# Reading a Binder One Mutation at a Time: An SRPBCC Domain Target

The surface covered here belongs to an SRPBCC domain-containing protein from Actinomycetes. One side is a late helix, where W148, L151, G152, V153, P155 and G156 offer mostly nonpolar surface. Beside it lie strands and loops carrying L65, Y75, T77, W94 and W100, and near their edge sit two charged residues, E67 and R73.

The binder is a 72-residue minibinder with three helices. Helix 1 runs along the target's late helix, helix 2 sits near E67 and R73, and helix 3 crosses between the two regions. Nothing here was measured in a lab: the structures are models, and each effect was called from a structure prediction model's score for the interface.

Target sequence: MTDTERPTGTRRRFSIVRHLDAPRELVFRAWTDPAQLHWFAGVAPSAEHPSTVDLRIGGAWRVFLVEQNDEARSYVTGGVYREIVEPSRLVFSWGAVGGWPPIDPEDPDGLDRVPIVTIELEAIGDTTRLRLHFGFAESVPDARVREWYALGVEPGMNATIDRLAPHLARA

Starting binder: SEEEEAIEEFVEALQAIFEAAEEAKKNGEDTKPVKDAFDRAREEARKDSAISKATVDELAGPQEFFLIQLLN

Here is the predicted structure of the unmutated complex.
């Protein structure tokens, strides 16, 4: 009959919640200060390939990654900002031109083909509750979303976010 | 189809490699065997005429990134 019918029940989003022993302003800066963004990539800062941030809607943030065991293996990751409400909220398409996830600058829908990440920061006294929402635009097929999960996006992003508290403690 | 089966097999291999990486990190074990397994799986898939090299790279790229996140 219809072997192309979409399977029901594909999970298209997940959330990560963390308590961070730092005020929201410092947590927000960790996401937006180019001198700090190395925490996201899990690498040491690089003088040859500094991180960059263009903190405006449509602006990009970019982090250069060098694999610890092999400096010849390097990648760029980043995002393109969709919303900015300092110090409480950031939304970006997670991707980079010439990087991972790949954004094709000639594709007018390129920002909707990569994951969309929302960061919400709630003040709890002098500390912060971080909520990260990871999701996909409606236009991304369920099969592609399932591949992201199979390839480890949820545990990978959790590992990434787990670097934030130690980073903040060192700052 | 042949392509769909090849893609499914490759994704299954990549998923198993990521699970091994999680276990190695949890146990404080050497991660080189996991990285070598990833490189071999990608090389093998790139030689498979049922999958395009572009498709292999599209699937392997995110996992290579997540391995860096997990293991660094």
């Amino acid at each position: 009959m219809t072997d192309t019918e979409r399977p029901t029940g594909t999970r298209r989003r997940f959330s990560i919640v963390r308590h961070l022993d730092a005020p929201r302003e410092l947590v927000f800066r960790a996401w937006t200060d180019p001198a700090q963004l190395h925490w996201f990539a899990g690498v040491a800062p690089s003088a040859e390939h500094p991180s960059t941030v263009d903190l405006r809607i449509g602006g990009a943030w970019r982090v250069f990654l060098v694999e610890q065991n092999d400096e010849a293996r390097s990648y760029v990751t980043g995002g393109v900002y969709r919303e900015i409400v300092e110090p409480s909220r950031l939304v970006f398409s997670w991707g980079a031109v010439g990087g991972w996830p790949p954004i094709d600058p000639e594709d007018p829908d390129g920002l909707d083909r990569v994951p969309i990440v929302t960061i919400e920061l709630e003040a709890i006294g002098d500390t912060t509750r971080l909520r990260l929402h990871f999701g996909f635009a409606e236009s991304v097929p369920d099969a592609r979303v399932r591949e992201w999960y199979a390839l480890g996006v949820e545990p990978g992003m959790n590992a990434t976010i787990d670097r934030l508290a130690p980073h903040l403690a060192r700052a | 189809s042949e392509e769909e089966e090849a893609i499914e097999e490759f994704v299954e291999a990549l998923q198993a490699i990521f699970e091994a990486a999680e276990e190695a990190k949890k146990n404080g074990e050497d991660t080189k065997p996991v990285k070598d397994a990833f490189d071999r799986a990608r090389e093998e898939a790139r030689k498979d005429s049922a999958i395009s090299k572009a498709t292999v790279d599209e699937l392997a790229g995110p996992q290579e990134f997540f391995l860096i996140q997990l293991l660094n």

Each round tested one mutation on the running best, which at first was the starting binder.

## Round 1: F18S

F18, in the binder's helix 1, lay against the target's G152 and P155. The mutation put a small, polar serine there.

The calculation strongly disfavored it, and the starting binder remained the running best. The model gave no dependable pose, so no new contacts can be read. Serine probably leaves too little nonpolar surface to replace the ring.

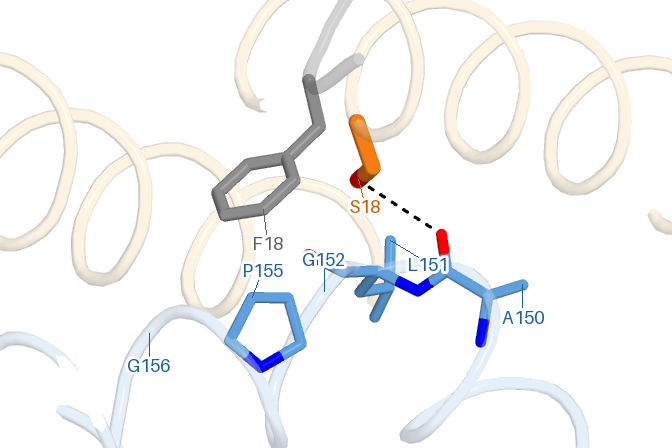
Close-up of F18S, with the old side chain in gray, the new one in orange and the target's A150, L151, G152, P155 and G156 in blue. These views use one predicted model apiece and draw its polar contacts as dashes; the discussion ignores those that don't recur across predictions.

## Round 2: V11A

V11 sits earlier in helix 1, where it only grazed the target's A150. Alanine kept the position nonpolar but trimmed the side chain.

Computed binding went down by a large margin, so the running best did not change. Again the predicted pose was too uncertain to interpret. So slight a contact does not explain so large a drop; valine may matter more for packing inside the binder, though the contacts cannot show that.

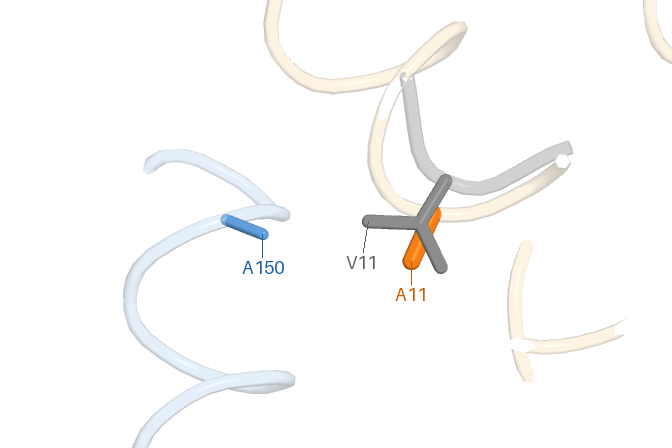
Close-up of V11A beside the target's A150.

## Round 3: F18N

This mutation returned to F18 and its contacts with the target's G152 and P155, this time bringing in asparagine, which is larger than serine but still polar.

F18N was predicted to weaken binding greatly, and the starting binder stayed in place. No trustworthy arrangement emerged for N18. A polar amide is likely a poor substitute for an aromatic ring against this mostly nonpolar patch.

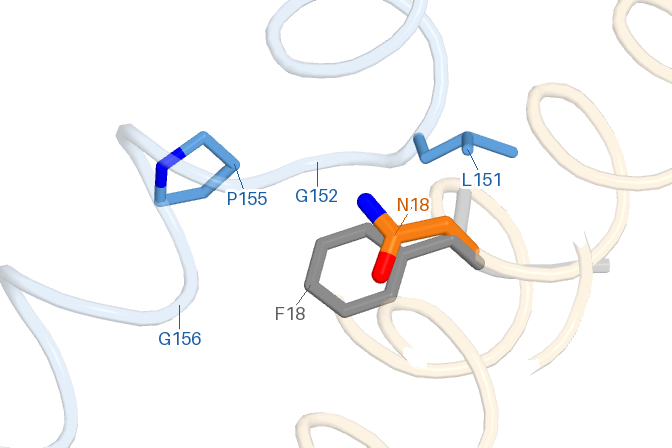
Close-up of F18N near the target's L151, G152, P155 and G156.

## Round 4: K35F

K35, in helix 2, formed a salt bridge with the target's E67. Phenylalanine gave up that charge in exchange for a broad aromatic ring.

The calculation strongly favored the trade, and K35F became part of the running best. F35 now rested against both E67 and R73. Elsewhere, the binder's E64 packed against R73 and its I68 reached L65 and E67, while E22 lost P155 and the Q69 side chain lost its hydrogen bond to the backbone of A41. The ring may do better by covering the carbon-rich parts of two charged side chains than lysine did by pairing with one.

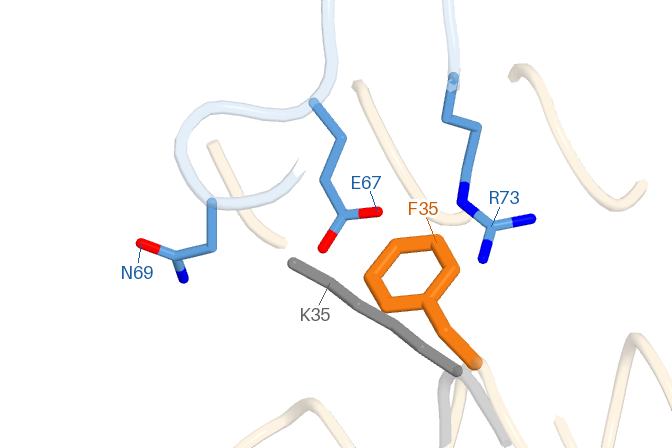
Close-up of K35F with the target's E67, N69 and R73.

## Round 5: D39Q

One helical turn after F35, the binder's D39 formed a salt bridge with the target's R73. Glutamine is polar and slightly longer, but carries no charge.

Computed binding fell sharply, and the running best kept D39. Q39 made only slight contact with R73. F35 also lost its packing on E67 and R73, and E64 no longer packed on R73, although F65 gained contact with F40. Losing the negative charge opposite R73 is the likeliest cause.

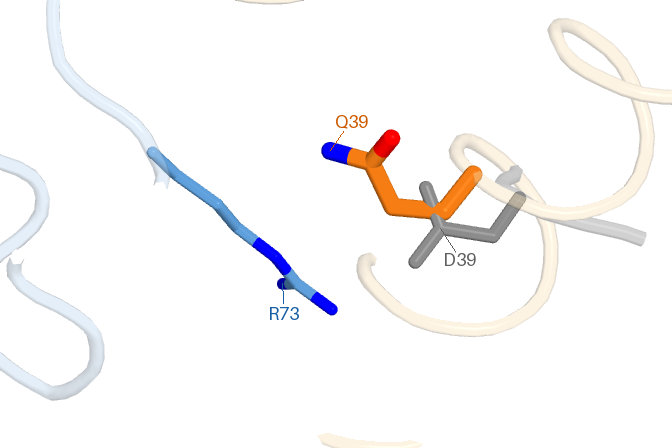
Close-up of D39Q at the target's R73.

## Round 6: F66R

F66, in helix 3, was packed among the target's W94, W100, W148, G152 and V153. The mutation replaced its ring with a long, positively charged arginine.

This was predicted to weaken binding by a wide margin, so F66 stayed. The R66 side chain hydrogen-bonded to the backbone of L151 and still packed on G152, but its contacts with the tryptophans and V153 were gone. In helix 1, F18 lost G152 and P155, while I7 gained E147, V11 gained L151, and Q15 exchanged its packing on A150 for a side-chain hydrogen bond to that residue's backbone. A charged chain probably suits this aromatic, nonpolar setting poorly.

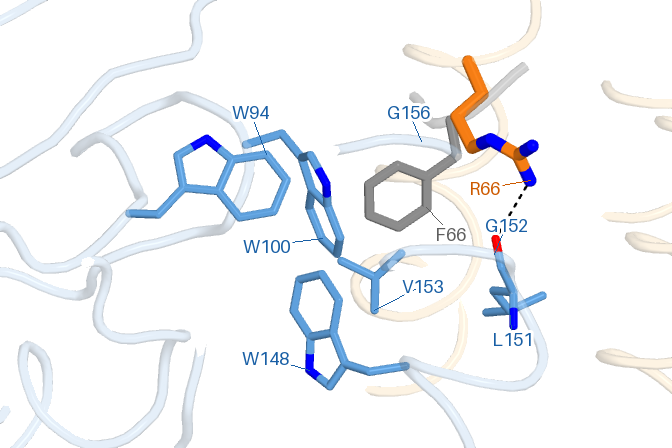
Close-up of F66R among the target's W94, W100, W148, L151, G152, V153 and G156.

## Round 7: F18W

F18 still touched the target's G152 and P155. Tryptophan kept the aromatic character and added bulk.

The calculation disfavored F18W, plainly but less severely than the serine and asparagine versions, and the running best was unchanged. W18 kept P155 but lost G152, while L59 gained contact with L151. The larger ring may simply not fit as well.

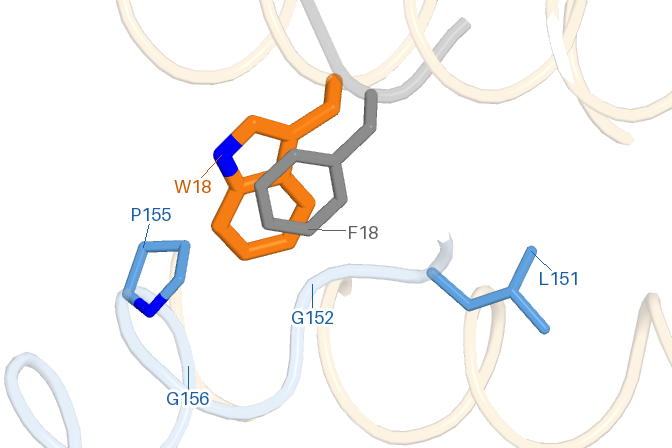
Close-up of F18W near the target's L151, G152, P155 and G156.

## Round 8: L71Q

L71, near the end of helix 3, held the target's Q68 through a hydrogen bond from its own backbone. Glutamine changed the side chain from nonpolar to polar.

Computed binding was about level, and the running best kept leucine. Q71 made the same backbone hydrogen bond. Nearby, the Q63 side chain gained a hydrogen bond to the backbone of L151, and F66 lost W100. Because the contact at position 71 comes from the backbone, the side chain may matter little.

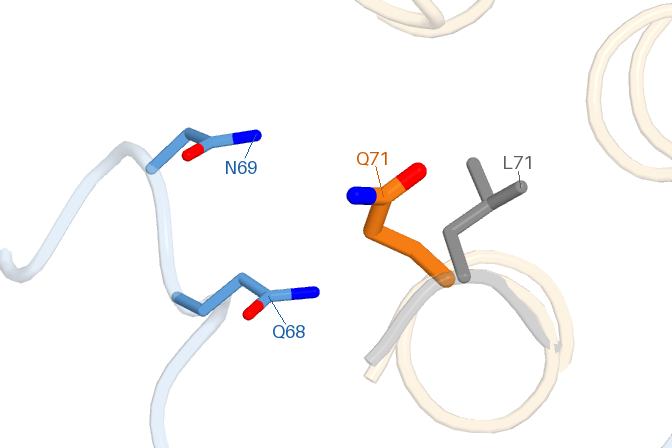
Close-up of L71Q with the target's Q68 and N69.

## Round 9: P62I

P62, in helix 3, packed on the target's W100 and L151. Isoleucine is also nonpolar, but its side chain is longer and more flexible.

P62I was predicted to strengthen binding greatly and joined K35F in the running best. I62 packed on W100, W148 and L151. E58 gained a salt bridge with R144 and packed against it, and L59 gained L151; in return, F66 lost W100 and N72 lost G42. Isoleucine's greater reach over nonpolar surface probably helped, but the new contacts at E58 and L59 may share the credit.

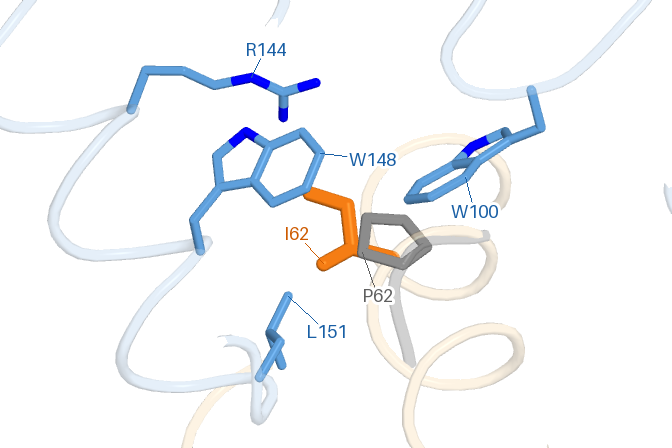
Close-up of P62I with the target's W100, R144, W148 and L151.

## Round 10: F65Y

F65, in helix 3, packed on the target's L65, Y75, T77, W94 and W100. Tyrosine kept the ring and added a hydroxyl group.

The calculation saw almost no difference, so F65 was retained. Y65 touched the same five residues. The shared aromatic ring likely accounts for the match, with the hydroxyl adding no visible contact.

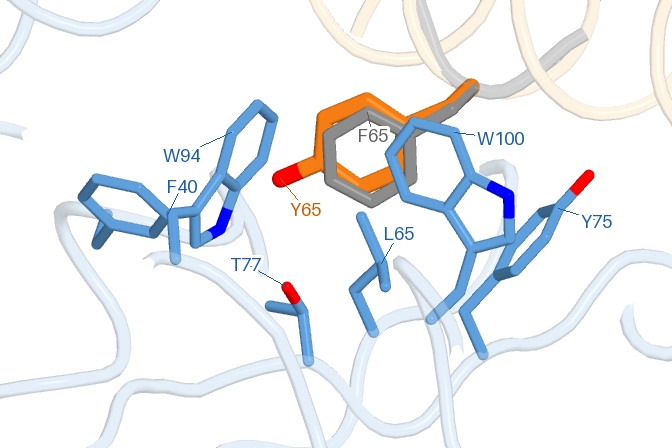
Close-up of F65Y among the target's F40, L65, Y75, T77, W94 and W100.

## Round 11: I17V

I17, in helix 1, had no lasting contact with the target. Valine is a slightly smaller nonpolar residue.

Predicted binding held steady, and the running best kept isoleucine. V17 did not touch the target either, which fits the flat result.

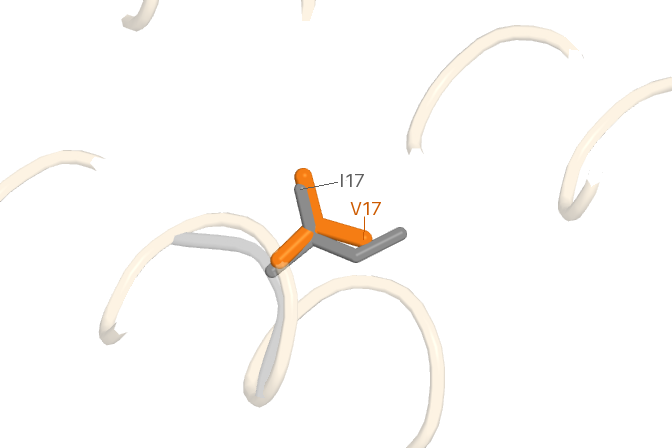
Close-up of I17V, with no target residue close enough to be drawn.

## Round 12: E22V

E22, toward the end of helix 1, was only marginally in contact with the target's P155. Valine removed its negative charge and shortened the side chain.

The mutation left computed binding roughly where it was, and E22 stayed. V22 had no stable contact with the target, so little seems to have depended on the glutamate's weak one.

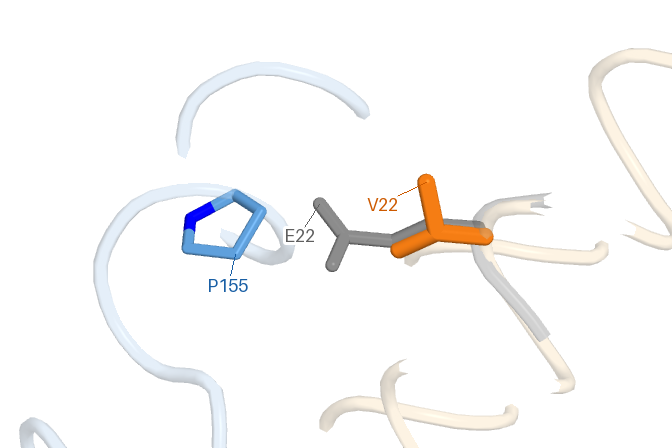
Close-up of E22V near the target's P155.

## Round 13: L71P

The backbone of L71 still hydrogen-bonded to the target's Q68. Proline brought a rigid ring that is tied into the backbone itself.

The calculation strongly disfavored L71P, and the running best was left alone. The backbone bond to Q68 disappeared, and P71 merely brushed A159. The neighboring N72 side chain also lost its hydrogen bonds to the backbones of A41, V66 and Q68. Proline's constraint on the backbone is a likely cause.

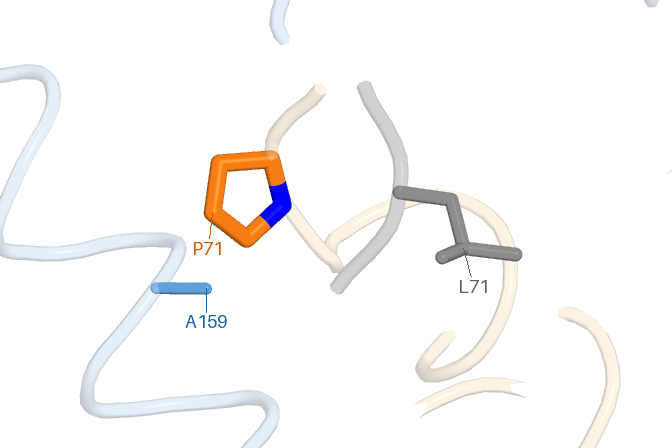
Close-up of L71P near the target's A159, with the old binder laid onto the new pose.

## Round 14: F18R

F18 retained its place against the target's G152 and P155. Arginine offered length and a positive charge instead of a ring.

F18R was predicted to weaken binding, though not as drastically as serine or asparagine, and phenylalanine remained. R18 kept G152 but lost P155, while the Q15 side chain gained a hydrogen bond to the backbone of A150. Arginine's long chain can still cover some surface, but its charge probably gains little here.

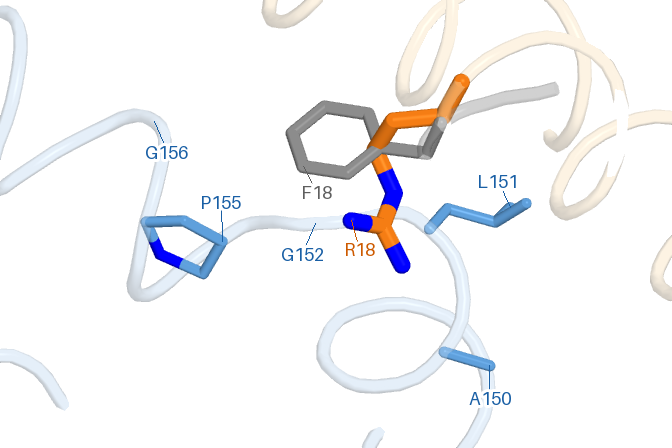
Close-up of F18R near the target's A150, L151, G152, P155 and G156.

## Round 15: L70F

L70, in helix 3, sat at the margin of the target's P155 and A159. Phenylalanine enlarged the nonpolar side chain.

Computed binding barely moved, and leucine was kept. F70 did pack on P155, yet this extra contact brought no predicted gain; the contacts do not show why.

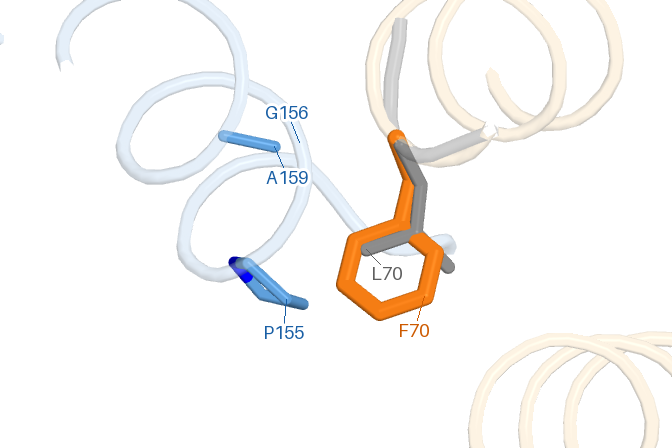
Close-up of L70F with the target's P155, G156 and A159.

## Round 16: Q15G

Q15, in helix 1, packed on the target's A150. Glycine removed the side chain altogether.

The calculation rated the two versions about equal, so Q15 stayed in the running best. G15 had only a faint contact with A150, suggesting that the glutamine's packing contributed little.

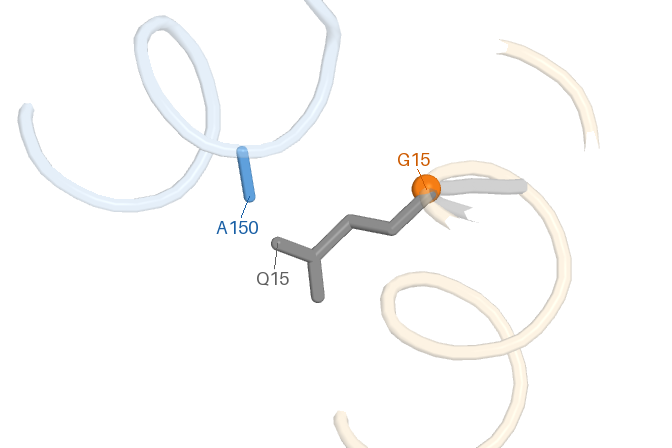
Close-up of Q15G at the target's A150.

## The best design overall

The best design carried two mutations, K35F and P62I, and was strongly favored over the starting binder by the calculation.

Best binder: SEEEEAIEEFVEALQAIFEAAEEAKKNGEDTKPVFDAFDRAREEARKDSAISKATVDELAGIQEFFLIQLLN

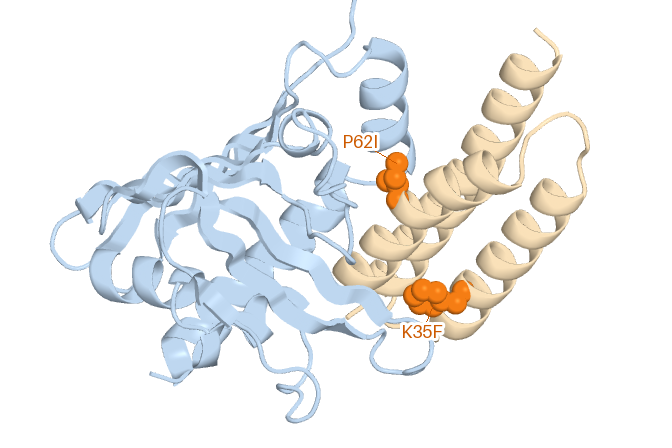
The whole complex of the best design, with the target in pale blue, the binder in pale orange and the side chains that differ from the start, F35 and I62, as orange spheres.

## What this target wants from a binder

The predictions favor a nonpolar core with well-placed charge at its edge. At position 18, facing the target's G152 and P155, phenylalanine outperformed every replacement tried: serine, asparagine, tryptophan and arginine. The site seems to want a ring, but not a larger one.

In helix 3, position 66 should stay nonpolar and probably aromatic among W94, W148 and their neighbors; arginine was the only alternative tried. Position 65 accepted either phenylalanine or tyrosine. Position 62 favored isoleucine over proline beside W100, W148 and L151, though contacts gained elsewhere may have contributed.

Near E67 and R73, the predictions favor an aromatic ring at position 35 together with a negative charge at position 39. Replacing the lysine helped, but neutralizing the aspartate hurt, so charge here is best judged one position at a time.

Position 71 tolerated a polar side chain but not proline, which fits a contact made through the backbone. Positions 15, 17, 22 and 70 had little effect in the swaps tested, which makes them reasonable places to adjust other properties. V11 is a caution: it hardly touched the target, yet shortening it was heavily disfavored. A residue's contacts alone do not show whether it can safely be changed.